User: The target is a DUF1826 domain-containing protein from Rhodobacterales, possibly just one domain of it.

Target sequence: MTETVSVTSQGASPDQAEAREILESDSGLALQQVVQPGVGAAIWRRSLSSGFAEWIGNIPAGQLPALRALVDFRAVEGCIHAACDLSGLPAGTMRDLLASDIGALALMFAQVVRNPLMHLRFEAVTTDACRKFHVDQMPARLLCTYRGPGTQFGLRDASGQVVPAGKMRSGEVAILRGALWPGEEVTTLLHRSPPIAGTGEVRLFLALDPAVEPAAEARRLH

My starting design, a 66-residue minibinder: MIDLEKIAKEFKKFFFNTKEAKELLKRMLKLVSSKDFIEQFNNYFGPPRLTKEEIIKLIKLLLKDD

Co-folded model of the target and the binder:
Amino acid sequence: MTETVSVTSQGASPDQAEAREILESDSGLALQQVVQPGVGAAIWRRSLSSGFAEWIGNIPAGQLPALRALVDFRAVEGCIHAACDLSGLPAGTMRDLLASDIGALALMFAQVVRNPLMHLRFEAVTTDACRKFHVDQMPARLLCTYRGPGTQFGLRDASGQVVPAGKMRSGEVAILRGALWPGEEVTTLLHRSPPIAGTGEVRLFLALDPAVEPAAEARRLH
Amino acid sequence: MIDLEKIAKEFKKFFFNTKEAKELLKRMLKLVSSKDFIEQFNNYFGPPRLTKEEIIKLIKLLLKDD
Repeated sequence: MTETVSVTSQGASPDQAEAREILESDSGLALQQVVQPGVGAAIWRRSLSSGFAEWIGNIPAGQLPALRALVDFRAVEGCIHAACDLSGLPAGTMRDLLASDIGALALMFAQVVRNPLMHLRFEAVTTDACRKFHVDQMPARLLCTYRGPGTQFGLRDASGQVVPAGKMRSGEVAILRGALWPGEEVTTLLHRSPPIAGTGEVRLFLALDPAVEPAAEARRLH
Repeated sequence: MIDLEKIAKEFKKFFFNTKEAKELLKRMLKLVSSKDFIEQFNNYFGPPRLTKEEIIKLIKLLLKDD
């Protein structure tokens, strides 16, 4: 858990513009809105089709894919298929749909952050993912929960207490600004993983972060 | 009634404007016989809700060079 910087940087002074708004829409074009002034997160309020969601919900625990990789967005669809091969999730139309969906999200994310390289995480968790509300120490993150509860958002009120500011449902997609988002605005929209420990739930989620290779990051101190 | 050319133009402004994106769209054409793909695709582009035939036409419009 890396909380050290976010506590200090989450409190914007009165003179600093904040990125704290959630913009949302039924269209995938919503994801581009994360670049608009004041926006801390853009949420695409989509639903997974019922057959697809049912198929995902019925994947046996031993066949759930697990993947962490540094990849180009063009390789993401193939990486999902490879992870499914390793977990024993059979090939078929629903698996093709899953890989195609994640590939499309990776393409969209690469365009928004203007970086073709990303850290890809696609994994299932059953443990307590209760984390403190925070801002990620990276430029941006794309999140989608395919099974189980989604990300929760918060804002600090005038007393410094975190109050709920929204949440994501399964199937919804967000791009969040992190603390390293370029420009003058300070990201003050907080988020956390939902608590699931002891519930019997399996949370299957996708997270994409832009690659911040040391050499590339040094050149991109723009 | 549904202006697929306008929808395609709007999405090409931000997404699906590279050769690599077009390869993904070509793979999506292989999934159009799936009811779940049709529903999921409608969720990608939002309203209006499109028929299978309209989705095929839209993907082909997204594949065209401008």

What is the site like?

Reply: It is mostly helical, with adjoining loops, and mixes hydrophobic and charged side chains. Every structure and binding outcome here is computed, not measured. Each step is compared with the reference, the best design so far. Initially that is your starting design, which has no reliably predicted position on the target.

User: Binder F11, in helix 1, therefore has no known contacts. Tell me whether F11L affects binding.

Reply: It seems to: predicted binding weakens. The variant has no dependable pose either, so contacts cannot explain the loss.

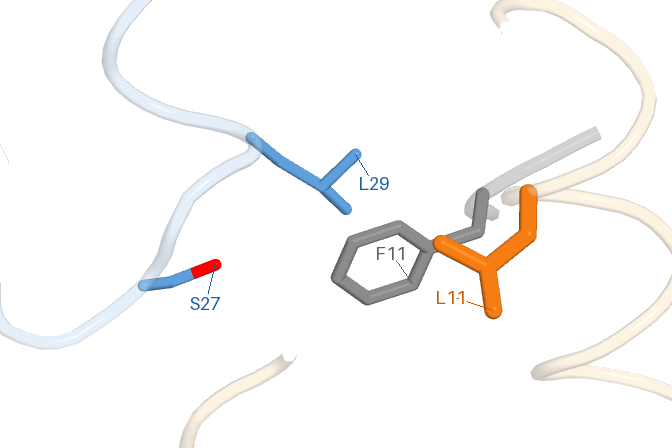
F11L near target S27 and L29, with the old side chain gray, the new one orange and target residues blue. In every panel, a dashed line is a polar contact in that particular model; the text goes by what most predictions agree on, which may be fewer bonds.

User: Binder E20, in helix 2, also lacks known contacts. What is the expected effect of E20D?

Reply: It is expected to enhance binding greatly. A credible pose emerges, with D20 against target F73. The shorter side chain may fit better while keeping its negative charge near target R74. E20D becomes the reference.

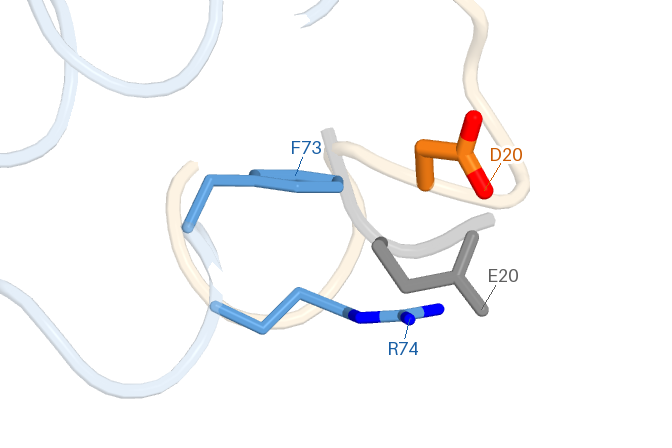
E20D with target F73 and R74.

User: Binder L31, in helix 2, rests against target D96. Does L31R weaken or strengthen the association?

Reply: It weakens it sharply in the prediction, and the pose becomes uncertain. Arginine could in principle pair with aspartate, but leucine's compact hydrophobic shape may matter more.

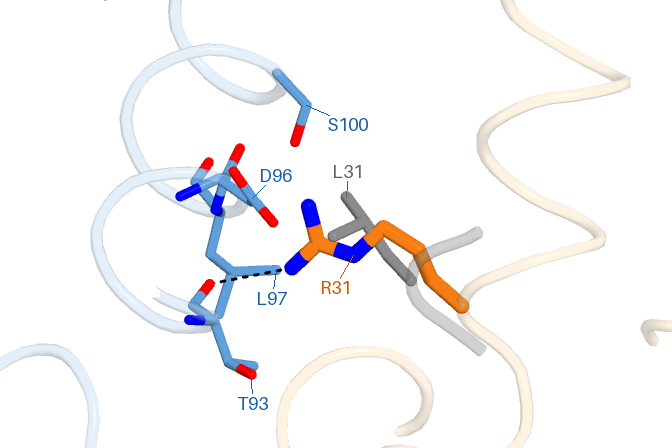
L31R with target T93, D96, L97 and S100.

User: Binder F45, in a loop, grazes target S27. Does binding get worse or better with F45P?

Reply: Much worse, most likely, with no reliable placement. So light a contact hardly explains this; proline may distort the loop.

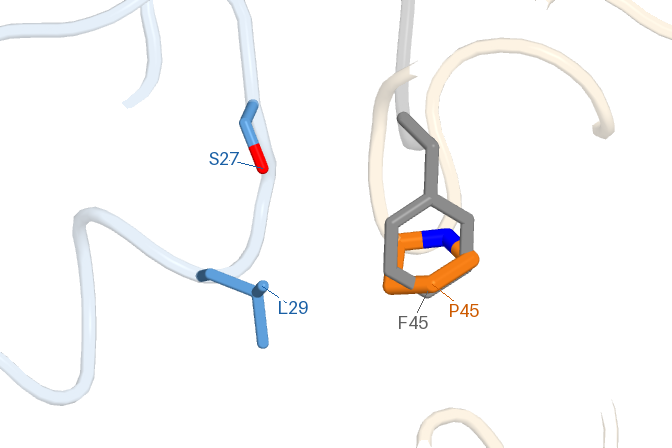
F45P with target S27 and L29.

User: Binder D20 lies against target F73. Evaluate D20W against the reference.

Reply: It probably underperforms the reference by far, leaving no convincing pose. Since glutamate also does worse than aspartate, this position seems to prefer a short acidic side chain.

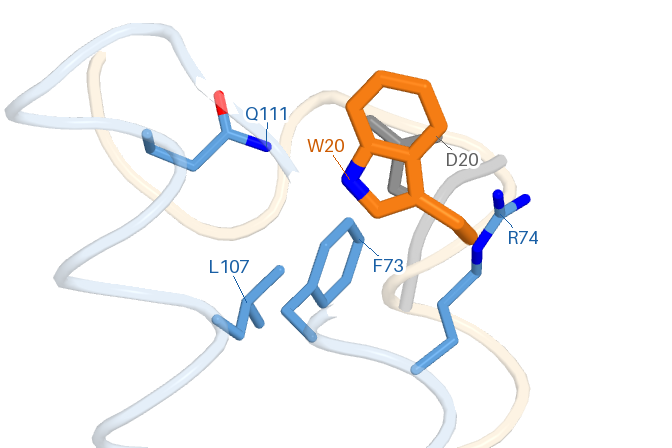
D20W with target F73, R74, L107 and Q111.

User: Binder L24, in helix 2, contacts target A104. Does L24I make the binder stickier?

Reply: No, it is predicted to be less sticky. I24 meets target F73 and L107 instead. Isoleucine branches closer to the backbone, which may shift how the helix sits.

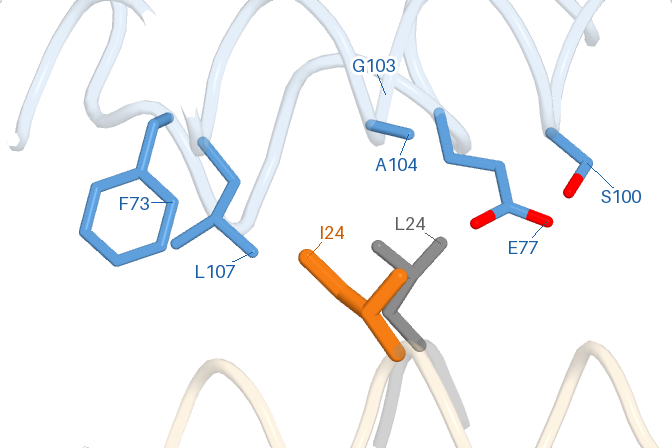
L24I with target F73, S100, A104 and L107.

User: Back at binder L31, which touches target D96, tell me whether L31K affects binding.

Reply: It seems to: predicted binding weakens greatly, and the pose is no longer trustworthy. Both positive residues fare badly, suggesting that nonpolar packing counts for more here than a possible salt bridge.

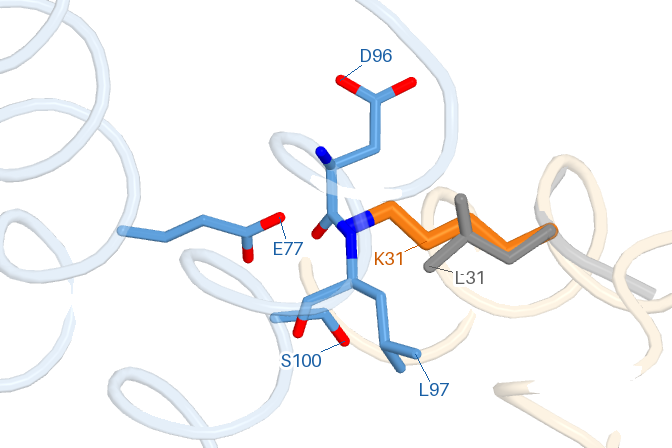
L31K laid onto the earlier design's pose, with target D96, L97 and S100.

User: Binder N43, in helix 3, hydrogen-bonds to the backbone of target S47. What should I expect from N43D?

Reply: It is expected to diminish binding severely, with no settled pose. Asparagine can donate a hydrogen bond to a backbone carbonyl and aspartate cannot, which may account for the loss.

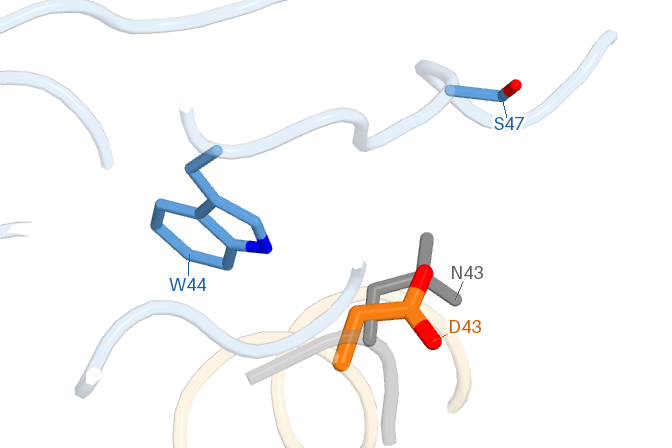
N43D with target W44 and S47.

User: Binder F15, in a loop, nestles against target L29 and M108. Does F15N weaken or strengthen the association?

Reply: It weakens it greatly in the model, and the binder's position becomes doubtful. Asparagine may be a poor fit between these hydrophobic neighbors.

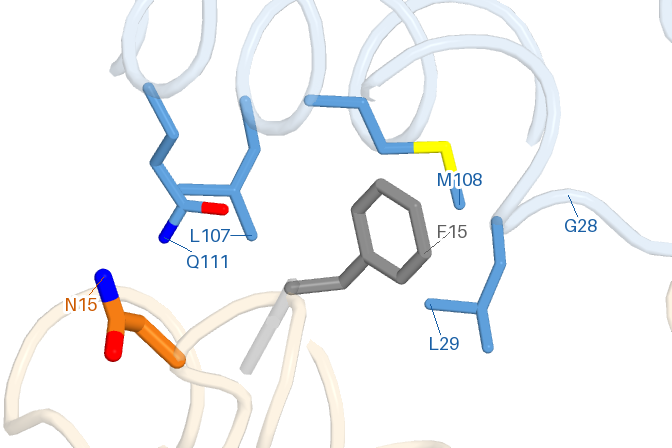
F15N with target L29, M108 and Q111.

User: And does binding get worse or better with F15M, replacing that same ring beside target L29 and M108?

Reply: Much worse, most likely, again without a reliable pose. Hydrophobicity alone apparently isn't enough at this position.

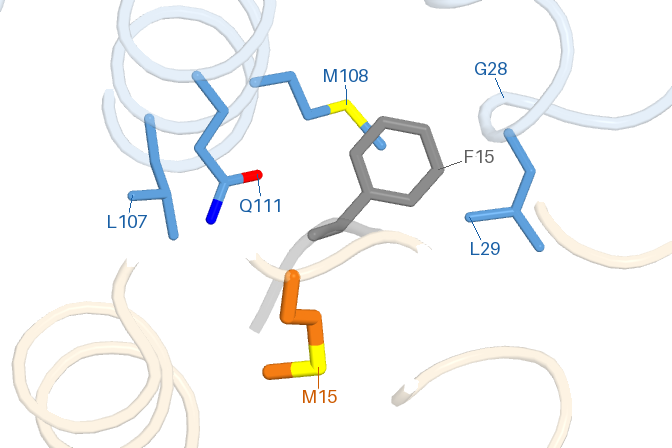
F15M with target L29, M108 and Q111.

User: Binder Q40, in helix 3, contacts target L48, F52 and L97 and hydrogen-bonds to the target's S49 backbone. Evaluate Q40R.

Reply: It probably falls far below the reference, and no clear pose remains. A long, charged side chain is likely costly to bury in that hydrophobic pocket.

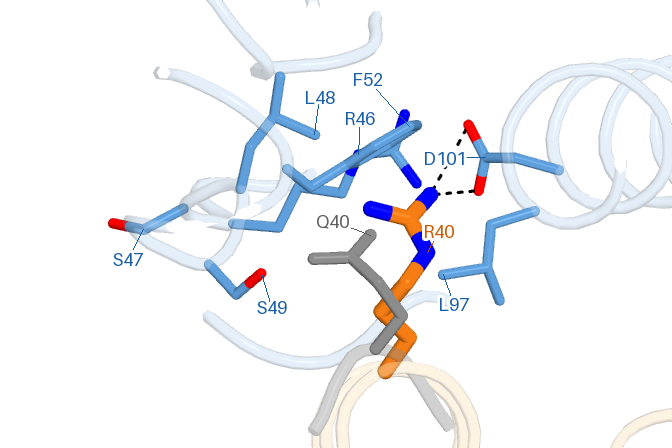
Q40R with target L48, S49, F52 and L97.

User: Binder S34, in a loop, just brushes target T93. Does S34P make the binder stickier?

Reply: No, far less sticky by prediction, with the placement uncertain. That faint contact explains little; proline may strain the turn into helix 3.

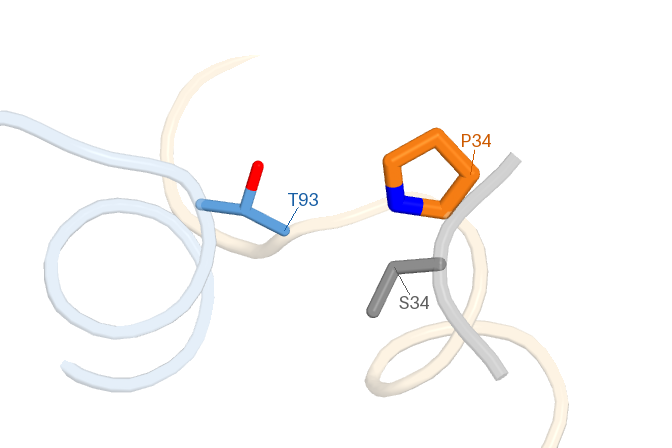
S34P laid onto the earlier design's pose, with target T93.

User: Binder Q40 again sits among target L48, F52 and L97, bonded to the S49 backbone. Tell me whether Q40Y affects binding.

Reply: It seems to: modelled binding weakens drastically, and the pose loses its certainty. Tyrosine's rigid ring may be too bulky for the pocket.

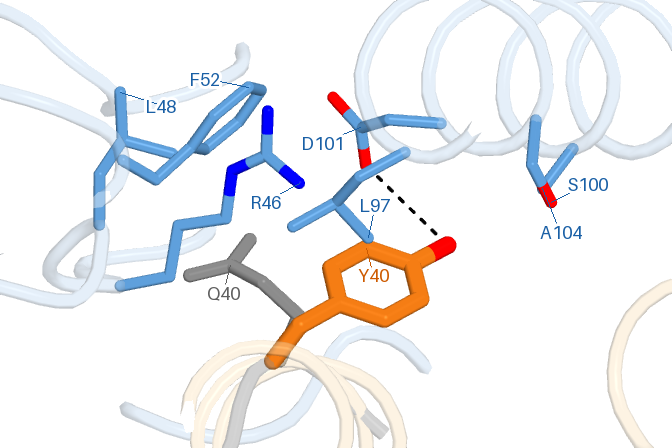
Q40Y with target L48, F52, L97 and D101.

User: Binder R27, in helix 2, lies along target E77 and forms a salt bridge with it. What is the expected effect of R27K?

Reply: It is expected to diminish binding greatly, leaving no dependable pose. The charge is preserved, so arginine's reach and its broad, flat hydrogen-bonding group probably matter.

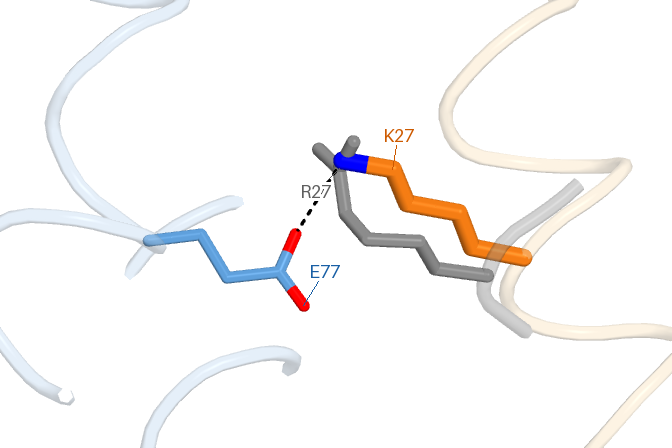
R27K with target E77.

User: Binder F14, in helix 1, leans on target L29. Does F14A weaken or strengthen the association?

Reply: It does neither, as predicted. A14 touches target Q32, while binder F15 also reaches Q32 and binder F16 reaches target L107. These new contacts may offset the missing ring. The reference keeps F14.

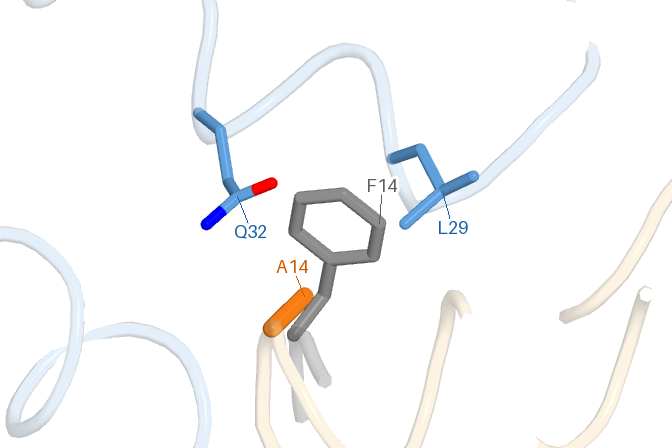
F14A with target L29 and Q32.

User: Does binding get worse or better with Q40M, replacing the glutamine that touches target L48, F52 and L97 and bonds to the S49 backbone?

Reply: Much better, most likely. M40 keeps all three hydrophobic contacts and loses the hydrogen bond. Slender, flexible and nonpolar, methionine plausibly suits the pocket without arginine's charge or tyrosine's bulk. The reference is now E20D+Q40M.

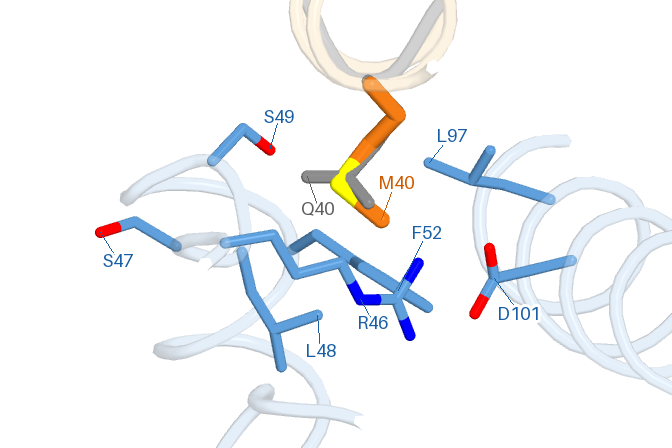
Q40M with target L48, S49, F52 and L97.

User: In this reference, binder F15 contacts target L29 and M108, and its backbone hydrogen-bonds to target Q111. Evaluate F15G.

Reply: It probably outperforms the reference by a wide margin. G15 only skims target L107 and Q111, but its neighbors gain contacts: binder E10 with target L29, binder F14 with target L31, and binder F16 with target A104. Glycine's flexibility and lack of a side chain may let the loop settle in a way asparagine and methionine cannot, although those were tested before Q40M. F15G is carried forward.

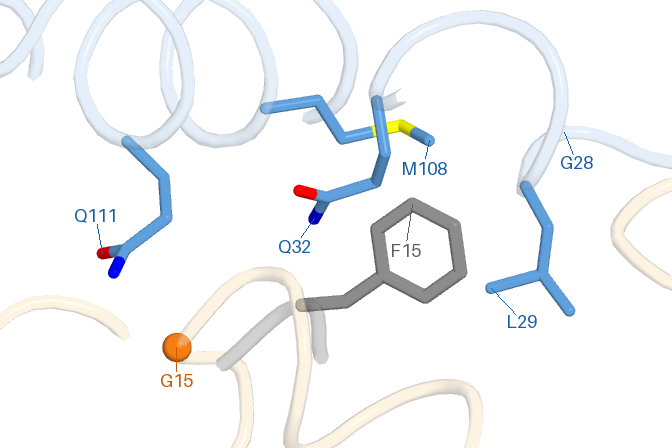
F15G with target L29, Q32, M108 and Q111.

User: Which design is best overall?

Reply: E20D+Q40M+F15G, which has a confidently modelled interface and is predicted to bind far better than the start.

Its sequence: MIDLEKIAKEFKKFGFNTKDAKELLKRMLKLVSSKDFIEMFNNYFGPPRLTKEEIIKLIKLLLKDD

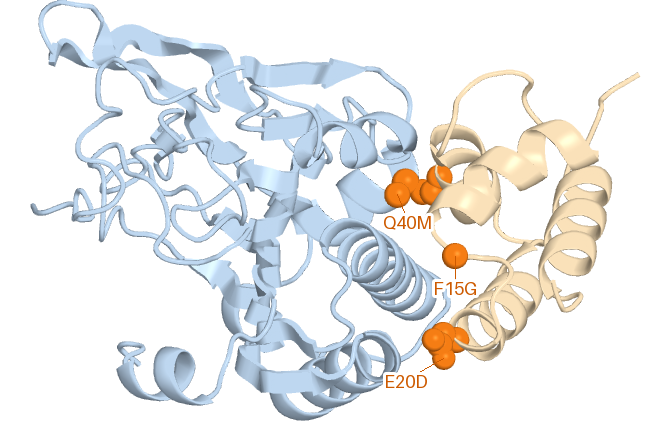
The final complex, with the target pale blue, the binder pale orange and side chains that differ from the start as orange spheres.

User: What does this target want from a binder?

Reply: The predictions favor hydrophobic packing flanked by specific polar contacts. In helix 3, they favor slim, nonpolar M40 in the pocket of target L48, F52 and L97, and N43 bonding to the target's S47 backbone. In helix 2, they favor short, acidic D20, which finally forms a salt bridge with target R74, and arginine at 27 for target E77, with leucines at 24 and 31.

They also favor glycine at binder 15, between two phenylalanines. In the final model, binder F14 contacts target L29, L31, M108 and V112, though it was dispensable earlier, and binder F16 covers target A104, L107 and M108. Binder D36, F37 and Y44 add contacts, but their importance is untested.

The predictions disfavor positive charge at binder 31 and 40, large rings at 20 and 40, asparagine or methionine at 15, and proline at 34 and 45. Even the conservative-looking L24I, R27K and N43D are expected to cost binding.